# A nanobody against bacterial ribosomal protein uS19

The nanobody covered a patch of uS19, a protein of the bacterial small ribosomal subunit, where loops and short helices brought proline, phenylalanine, valine and isoleucine side chains together beside several acidic residues.

Target sequence: MSRSSKKGPYIEPSLMKKVQAMKAADKKKPIKTWSRRSTIFPDFVGLNFEVHNGKSFVNVYVTEDMIGHKLGEFAQTRTFKQHTSNRKDLAK

Starting nanobody (VHH) sequence: QVQLVESGGGLVQAGGSLRLSCAASGSTSSIKGMGWYRQAPGKQRELVAAIIGKRWIEYADSVKGRFTISRGNAKNTVYLQMNSLSVEDTAVYYCAASDSYSISWLYKLEEVDYWGQGTQVTVSS

Residues are numbered sequentially along each chain, without an antibody numbering scheme. Nothing here was measured: the structures were predicted, and every effect on binding was a computed judgement of the modelled interface.

The nonpolar part of the target patch comprised P9, F41, P42, V45 and I67, with D43, E64 and D65 supplying negative charge. The starting binder met it through I52, K54, R55 and W56 in CDR2, and Y101, S102 and I103 in CDR3. Each variant was made from, and compared with, the best design so far, which I call the baseline.

## The CDR2 and CDR3 contacts

The first variant, S102Y, replaced a CDR3 serine that hydrogen-bonded to target D43. The modelled interface deteriorated sharply. No reliable pose emerged, so the tyrosine's contacts could not be read. A plausible explanation is that serine held its hydroxyl close to the backbone, within reach of the carboxylate, whereas tyrosine carried it far away on a bulky ring.

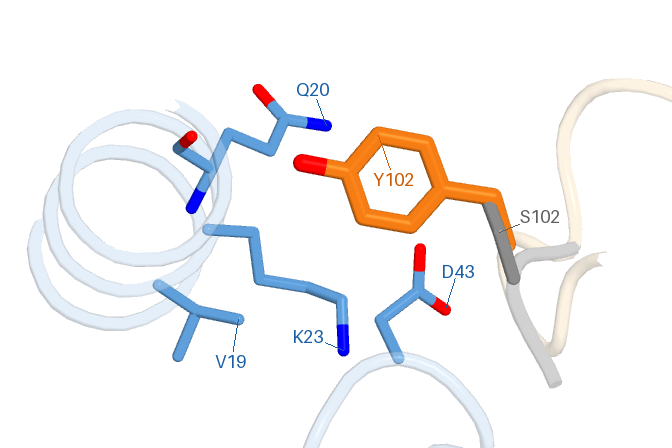
S102Y with target V19, Q20, K23 and D43, showing the old side chain in gray, the new one in orange and target residues in blue. In every panel, a dashed line is a polar contact in that particular model; the discussion ignores those that don't recur across predictions.

In CDR2, R55V shortened an arginine that lay against target I67 and hydrogen-bonded to H69. This variant ranked about level with the baseline and was not kept. Valine retained the I67 contact and gave up the bond to H69, which suggests that this bond added little in the starting pose, or that valine's nonpolar contact made up for it.

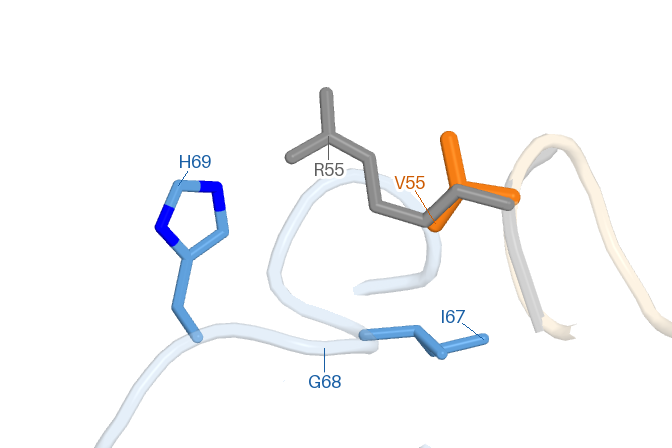
R55V with target I67, G68 and H69.

Next door, W56F altered the binder residue with the broadest footprint, a tryptophan spread across target P9, T39, F41, P42 and I67. The swap was computed to be unfavorable. The binder could no longer be placed with confidence, and my inference is that being aromatic was not enough here: a single ring probably could not span the surface that the indole had covered.

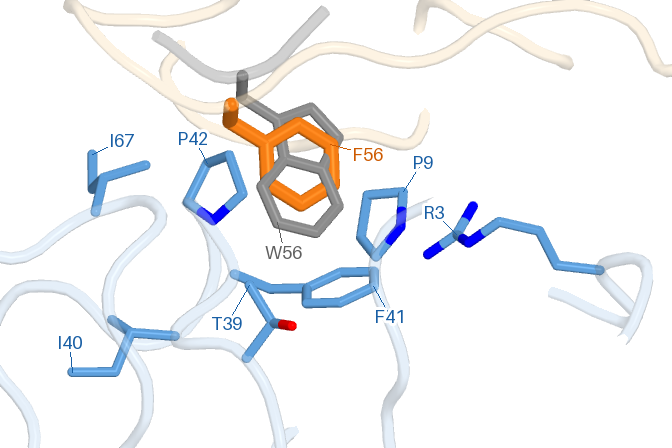
W56F with target R3, P9, T39, I40, F41, P42 and I67.

I103Y changed a CDR3 isoleucine whose side chain rested on target F41 and P42 while its backbone hydrogen-bonded to D43. It came out behind in the prediction, with no dependable pose to inspect. The longer, flatter tyrosine may have fitted poorly where a compact branched group had been, and any resulting backbone shift could also have strained the bond to D43.

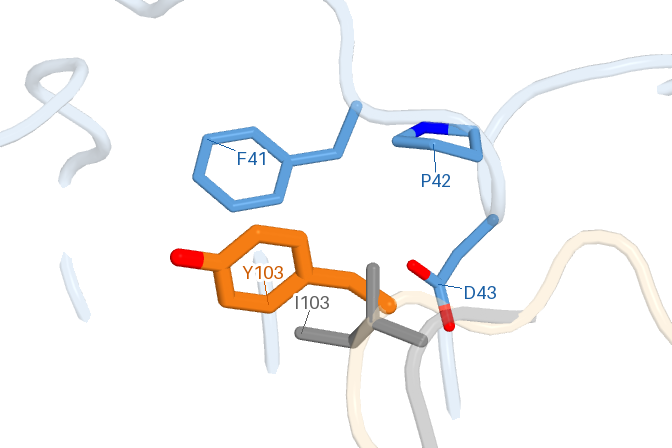
I103Y with target F41, P42 and D43.

With I52L, a CDR2 isoleucine in contact with target P42 became its isomer. This was predicted to diminish binding greatly, and the arrangement of the complex became uncertain. Since the two side chains share their size and nonpolar character, shape was the likely issue. Moving the branch one carbon outward may have spoiled the fit against the proline or within the binder itself.

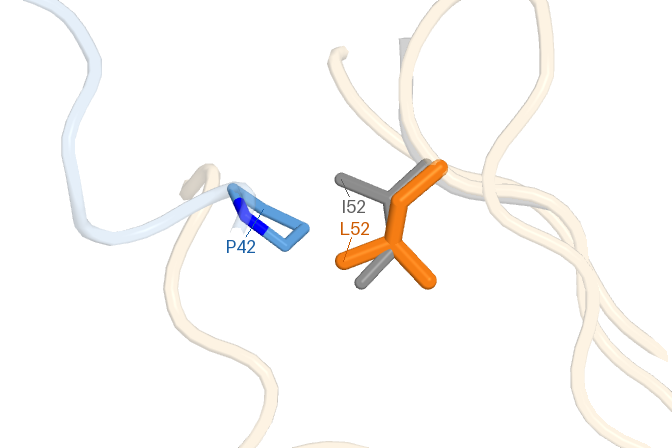
I52L with target P42.

## The base of CDR3 and the contact with target D43

S98A removed a hydroxyl near the start of CDR3, at a position with no consistent contact to the target. The prediction was essentially unchanged, and the serine stayed. Alanine made no lasting contact either, although the binder's pose shifted. The position may influence how the loop sits, but the contacts did not explain the movement.

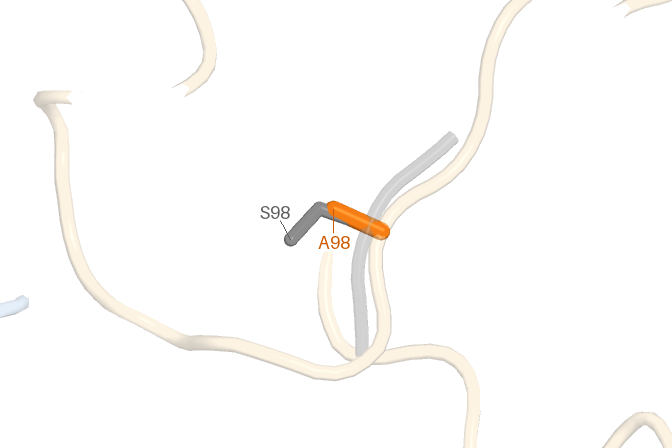
S98A, with no target residue near enough to be drawn.

S102H returned to the binder serine that bonded to target D43. The variant ranked worse than the baseline and yielded no trustworthy pose. Histidine can donate a hydrogen bond to a carboxylate, as tyrosine can, so that ability alone did not seem sufficient. Both rings were probably too large to reproduce the short reach of serine.

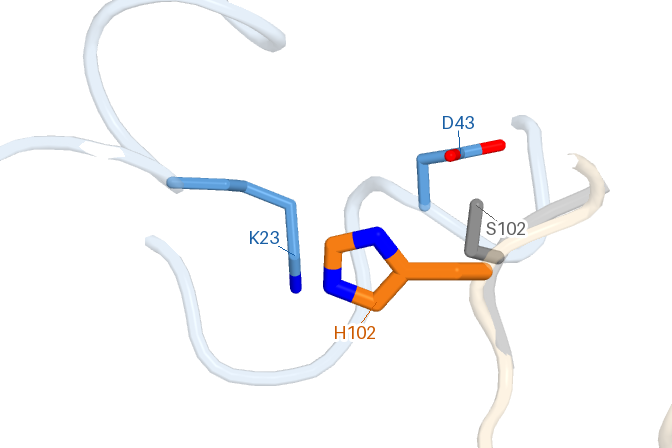
S102H with target K23 and D43.

## The surface around target P42, E64 and I67

Y101K put a positive charge in place of a CDR3 tyrosine that lay over target P42, V45 and E64 and hydrogen-bonded to E64. It fell far behind in the prediction. A salt bridge to E64 was chemically conceivable, but there was no credible pose in which to look for one. The site was partly nonpolar, and burying an ammonium group near proline and valine may have cost more than the nearby acid could repay.

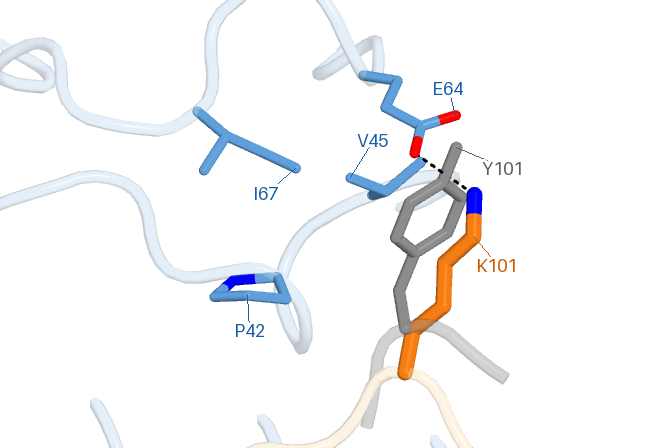
Y101K with target P42, V45, E64 and I67.

G53E added an acidic side chain to a CDR2 glycine that only grazed target E64. The modelled interface deteriorated, leaving the binder's placement unresolved. Repulsion from E64 is one reasonable reading. The loop may also have needed glycine's small size or backbone freedom, and this one swap could not separate those possibilities.

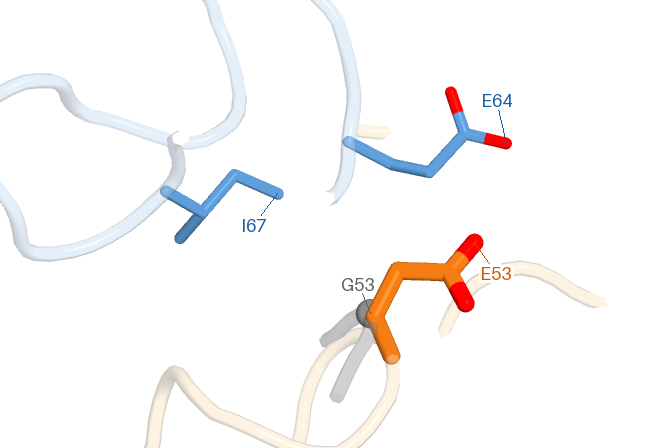
G53E with target E64 and I67.

W56E exchanged the binder tryptophan covering target P9, T39, F41, P42 and I67 for glutamate. The change was computed to be strongly unfavorable, and no new contacts could be assigned with confidence. Taken with the milder setback from phenylalanine, it suggested a need for broad nonpolar coverage. Glutamate offered even less of that, and brought a charge that is costly to remove from water.

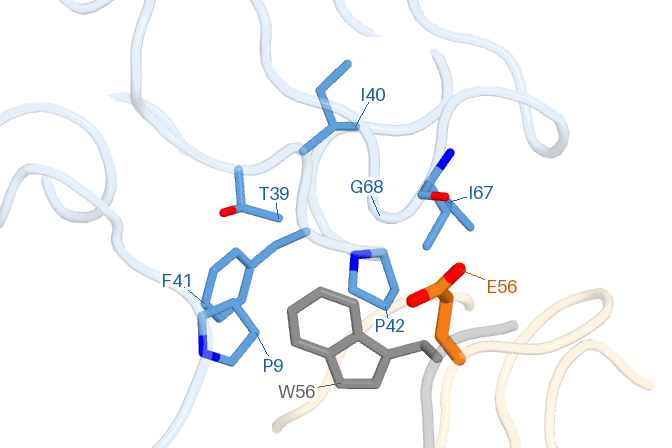
W56E, laid onto the earlier design's pose, with target P9, T39, I40, F41, P42, I67 and G68.

Y101R placed arginine where the binder tyrosine had met target P42, V45 and E64. It ranked far worse, with no well-defined binding geometry. Arginine can pair with glutamate and has a flat end that can stack, yet it fared like lysine. The likeliest common cause was a charged group sitting over the nonpolar part of the site.

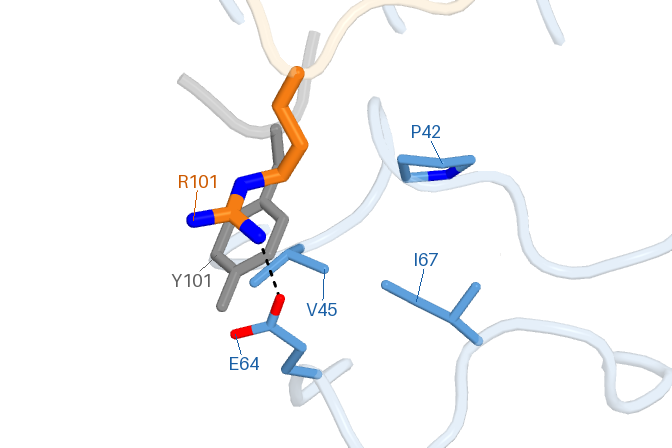
Y101R with target P42, V45, E64 and I67.

Y101M replaced the same tyrosine with methionine, removing both the ring that covered target P42, V45 and E64 and the hydroxyl group. The modelled interface improved, and this variant became the baseline. M101 touched all three of those residues, lacked the hydrogen bond to E64, and gained one from its backbone to target K23. A flexible, uncharged side chain probably settled onto this surface more comfortably than the rigid ring. Lysine and arginine are long and flexible too, which points to methionine's nonpolar character as the feature that set it apart from them.

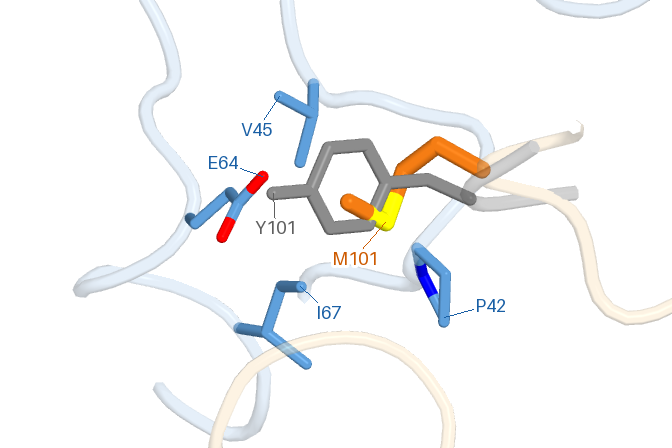
Y101M with target P42, V45, E64 and I67.

## The partners of target D43 and P42

On the baseline carrying M101, S102V replaced the serine bonded to target D43 with a small, branched, nonpolar residue. The swap was predicted to diminish binding severely. Valine still touched D43, but the hydrogen bond was gone, presumably leaving the carboxylate partly shielded from water without that polar partner. Together with the tyrosine and histidine variants, this argued that binder position 102 needed to be both small and able to hydrogen-bond.

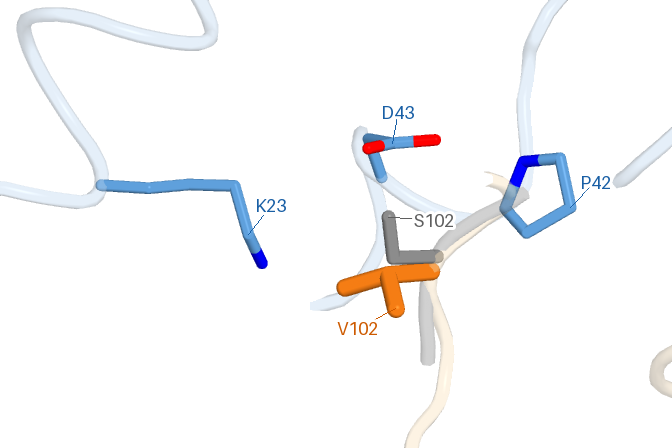
S102V with target K23, P42 and D43.

I52F introduced an aromatic ring at the CDR2 position where isoleucine touched target P42. It came out ahead in the prediction, making Y101M+I52F the baseline. F52 still rested on P42, but contacts changed elsewhere. Binder R55 left target I67 to lie against G68 and H69, while the salt bridge from binder K54 to target D65 and the backbone bond from M101 to target K23 both disappeared.

Aromatic faces often pair well with proline rings, which could explain why phenylalanine helped where leucine had not. The gain might also have come partly from the rearrangement around it. Either way, the two lost polar contacts were apparently dispensable in this setting.

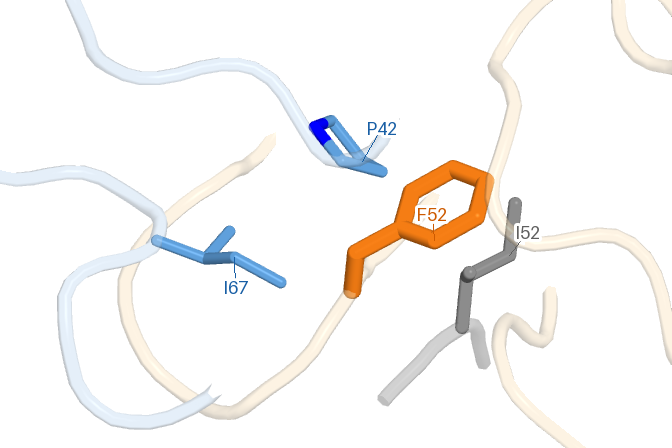
I52F with target P42 and I67.

## The CDR2 flank and the target's N-terminal loop

Y59F took the hydroxyl off a binder tyrosine that had no persistent contact with the target. The modelled interface neither improved nor deteriorated appreciably, and the swap was not carried forward. Phenylalanine did not engage the target either, consistent with a hydroxyl that played little part in recognition.

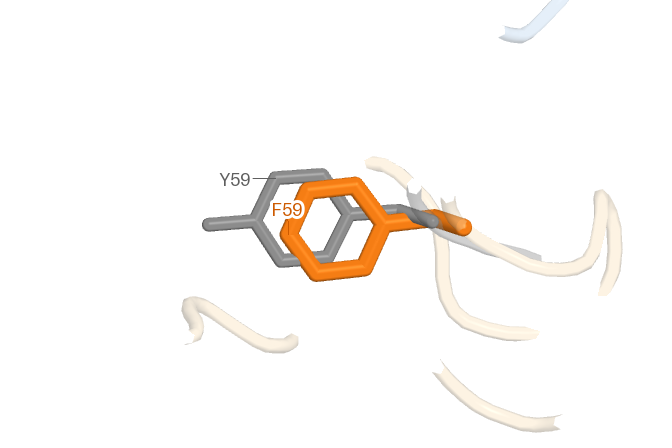
Y59F, with no target residue near enough to be drawn.

E58Q neutralized a binder glutamate that, in this baseline, lay against target G8. The variant ranked about the same, so E58 remained. Glutamine touched target K7 as well as G8, but the added contact brought no clear computed benefit. The negative charge at this edge of the interface probably mattered little.

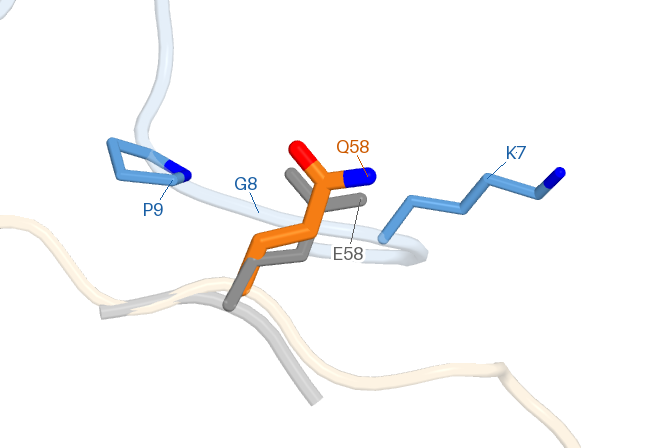
E58Q with target K7, G8 and P9.

## The interface as a whole

The best design overall was I52F+Y101M. It ranked far better than the starting nanobody, although its interface was predicted with only moderate confidence.

Final sequence: QVQLVESGGGLVQAGGSLRLSCAASGSTSSIKGMGWYRQAPGKQRELVAAIFGKRWIEYADSVKGRFTISRGNAKNTVYLQMNSLSVEDTAVYYCAASDSMSISWLYKLEEVDYWGQGTQVTVSS

In this model, binder F52, W56, M101 and I103 all converged on target P42. W56 also covered target P9, F41, I67 and G68, M101 reached V45 and E64, and I103 lay against F41. Binder S102 and the I103 backbone hydrogen-bonded to target D43.

Around that core, binder R55 lay along target G68 and H69 and hydrogen-bonded to the histidine, and binder E58 touched target G8. K32 in CDR1 formed a salt bridge with target E64, and the binder's framework K64 hydrogen-bonded to the backbone of target K6. Neither of these binder lysines was swapped, so their contributions remained untested.

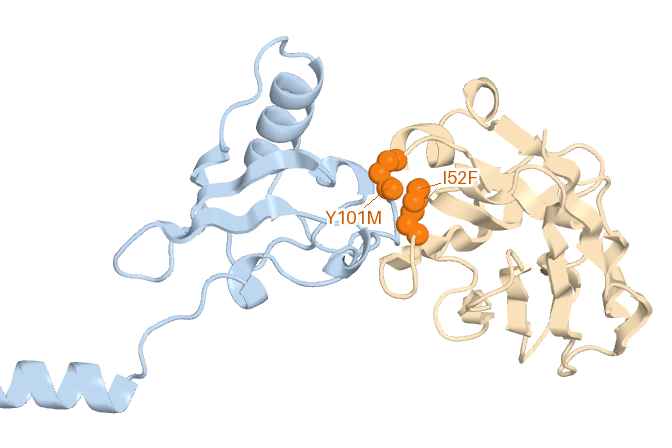
The whole final complex, with the target in pale blue, the binder in pale orange and the side chains changed by I52F+Y101M as orange spheres.

For this face of uS19, the predictions favored a binder that surrounded target P42 with well-fitted nonpolar side chains while offering hydrogen bonds to D43. On the binder, that meant phenylalanine at 52, the full tryptophan ring system at 56, a flexible, uncharged methionine at 101, a small hydroxyl-bearing serine at 102 and a compact isoleucine at 103. Positions 55, 58, 59 and 98 each tolerated the one swap tried, without a clear gain.

The predictions disfavored leucine at 52, glutamate in place of the glycine at 53, a smaller ring or an acid at 56, bulky or nonpolar replacements at 102, and tyrosine at 103. They also strongly disfavored positive charge at 101, even with target E64 close by.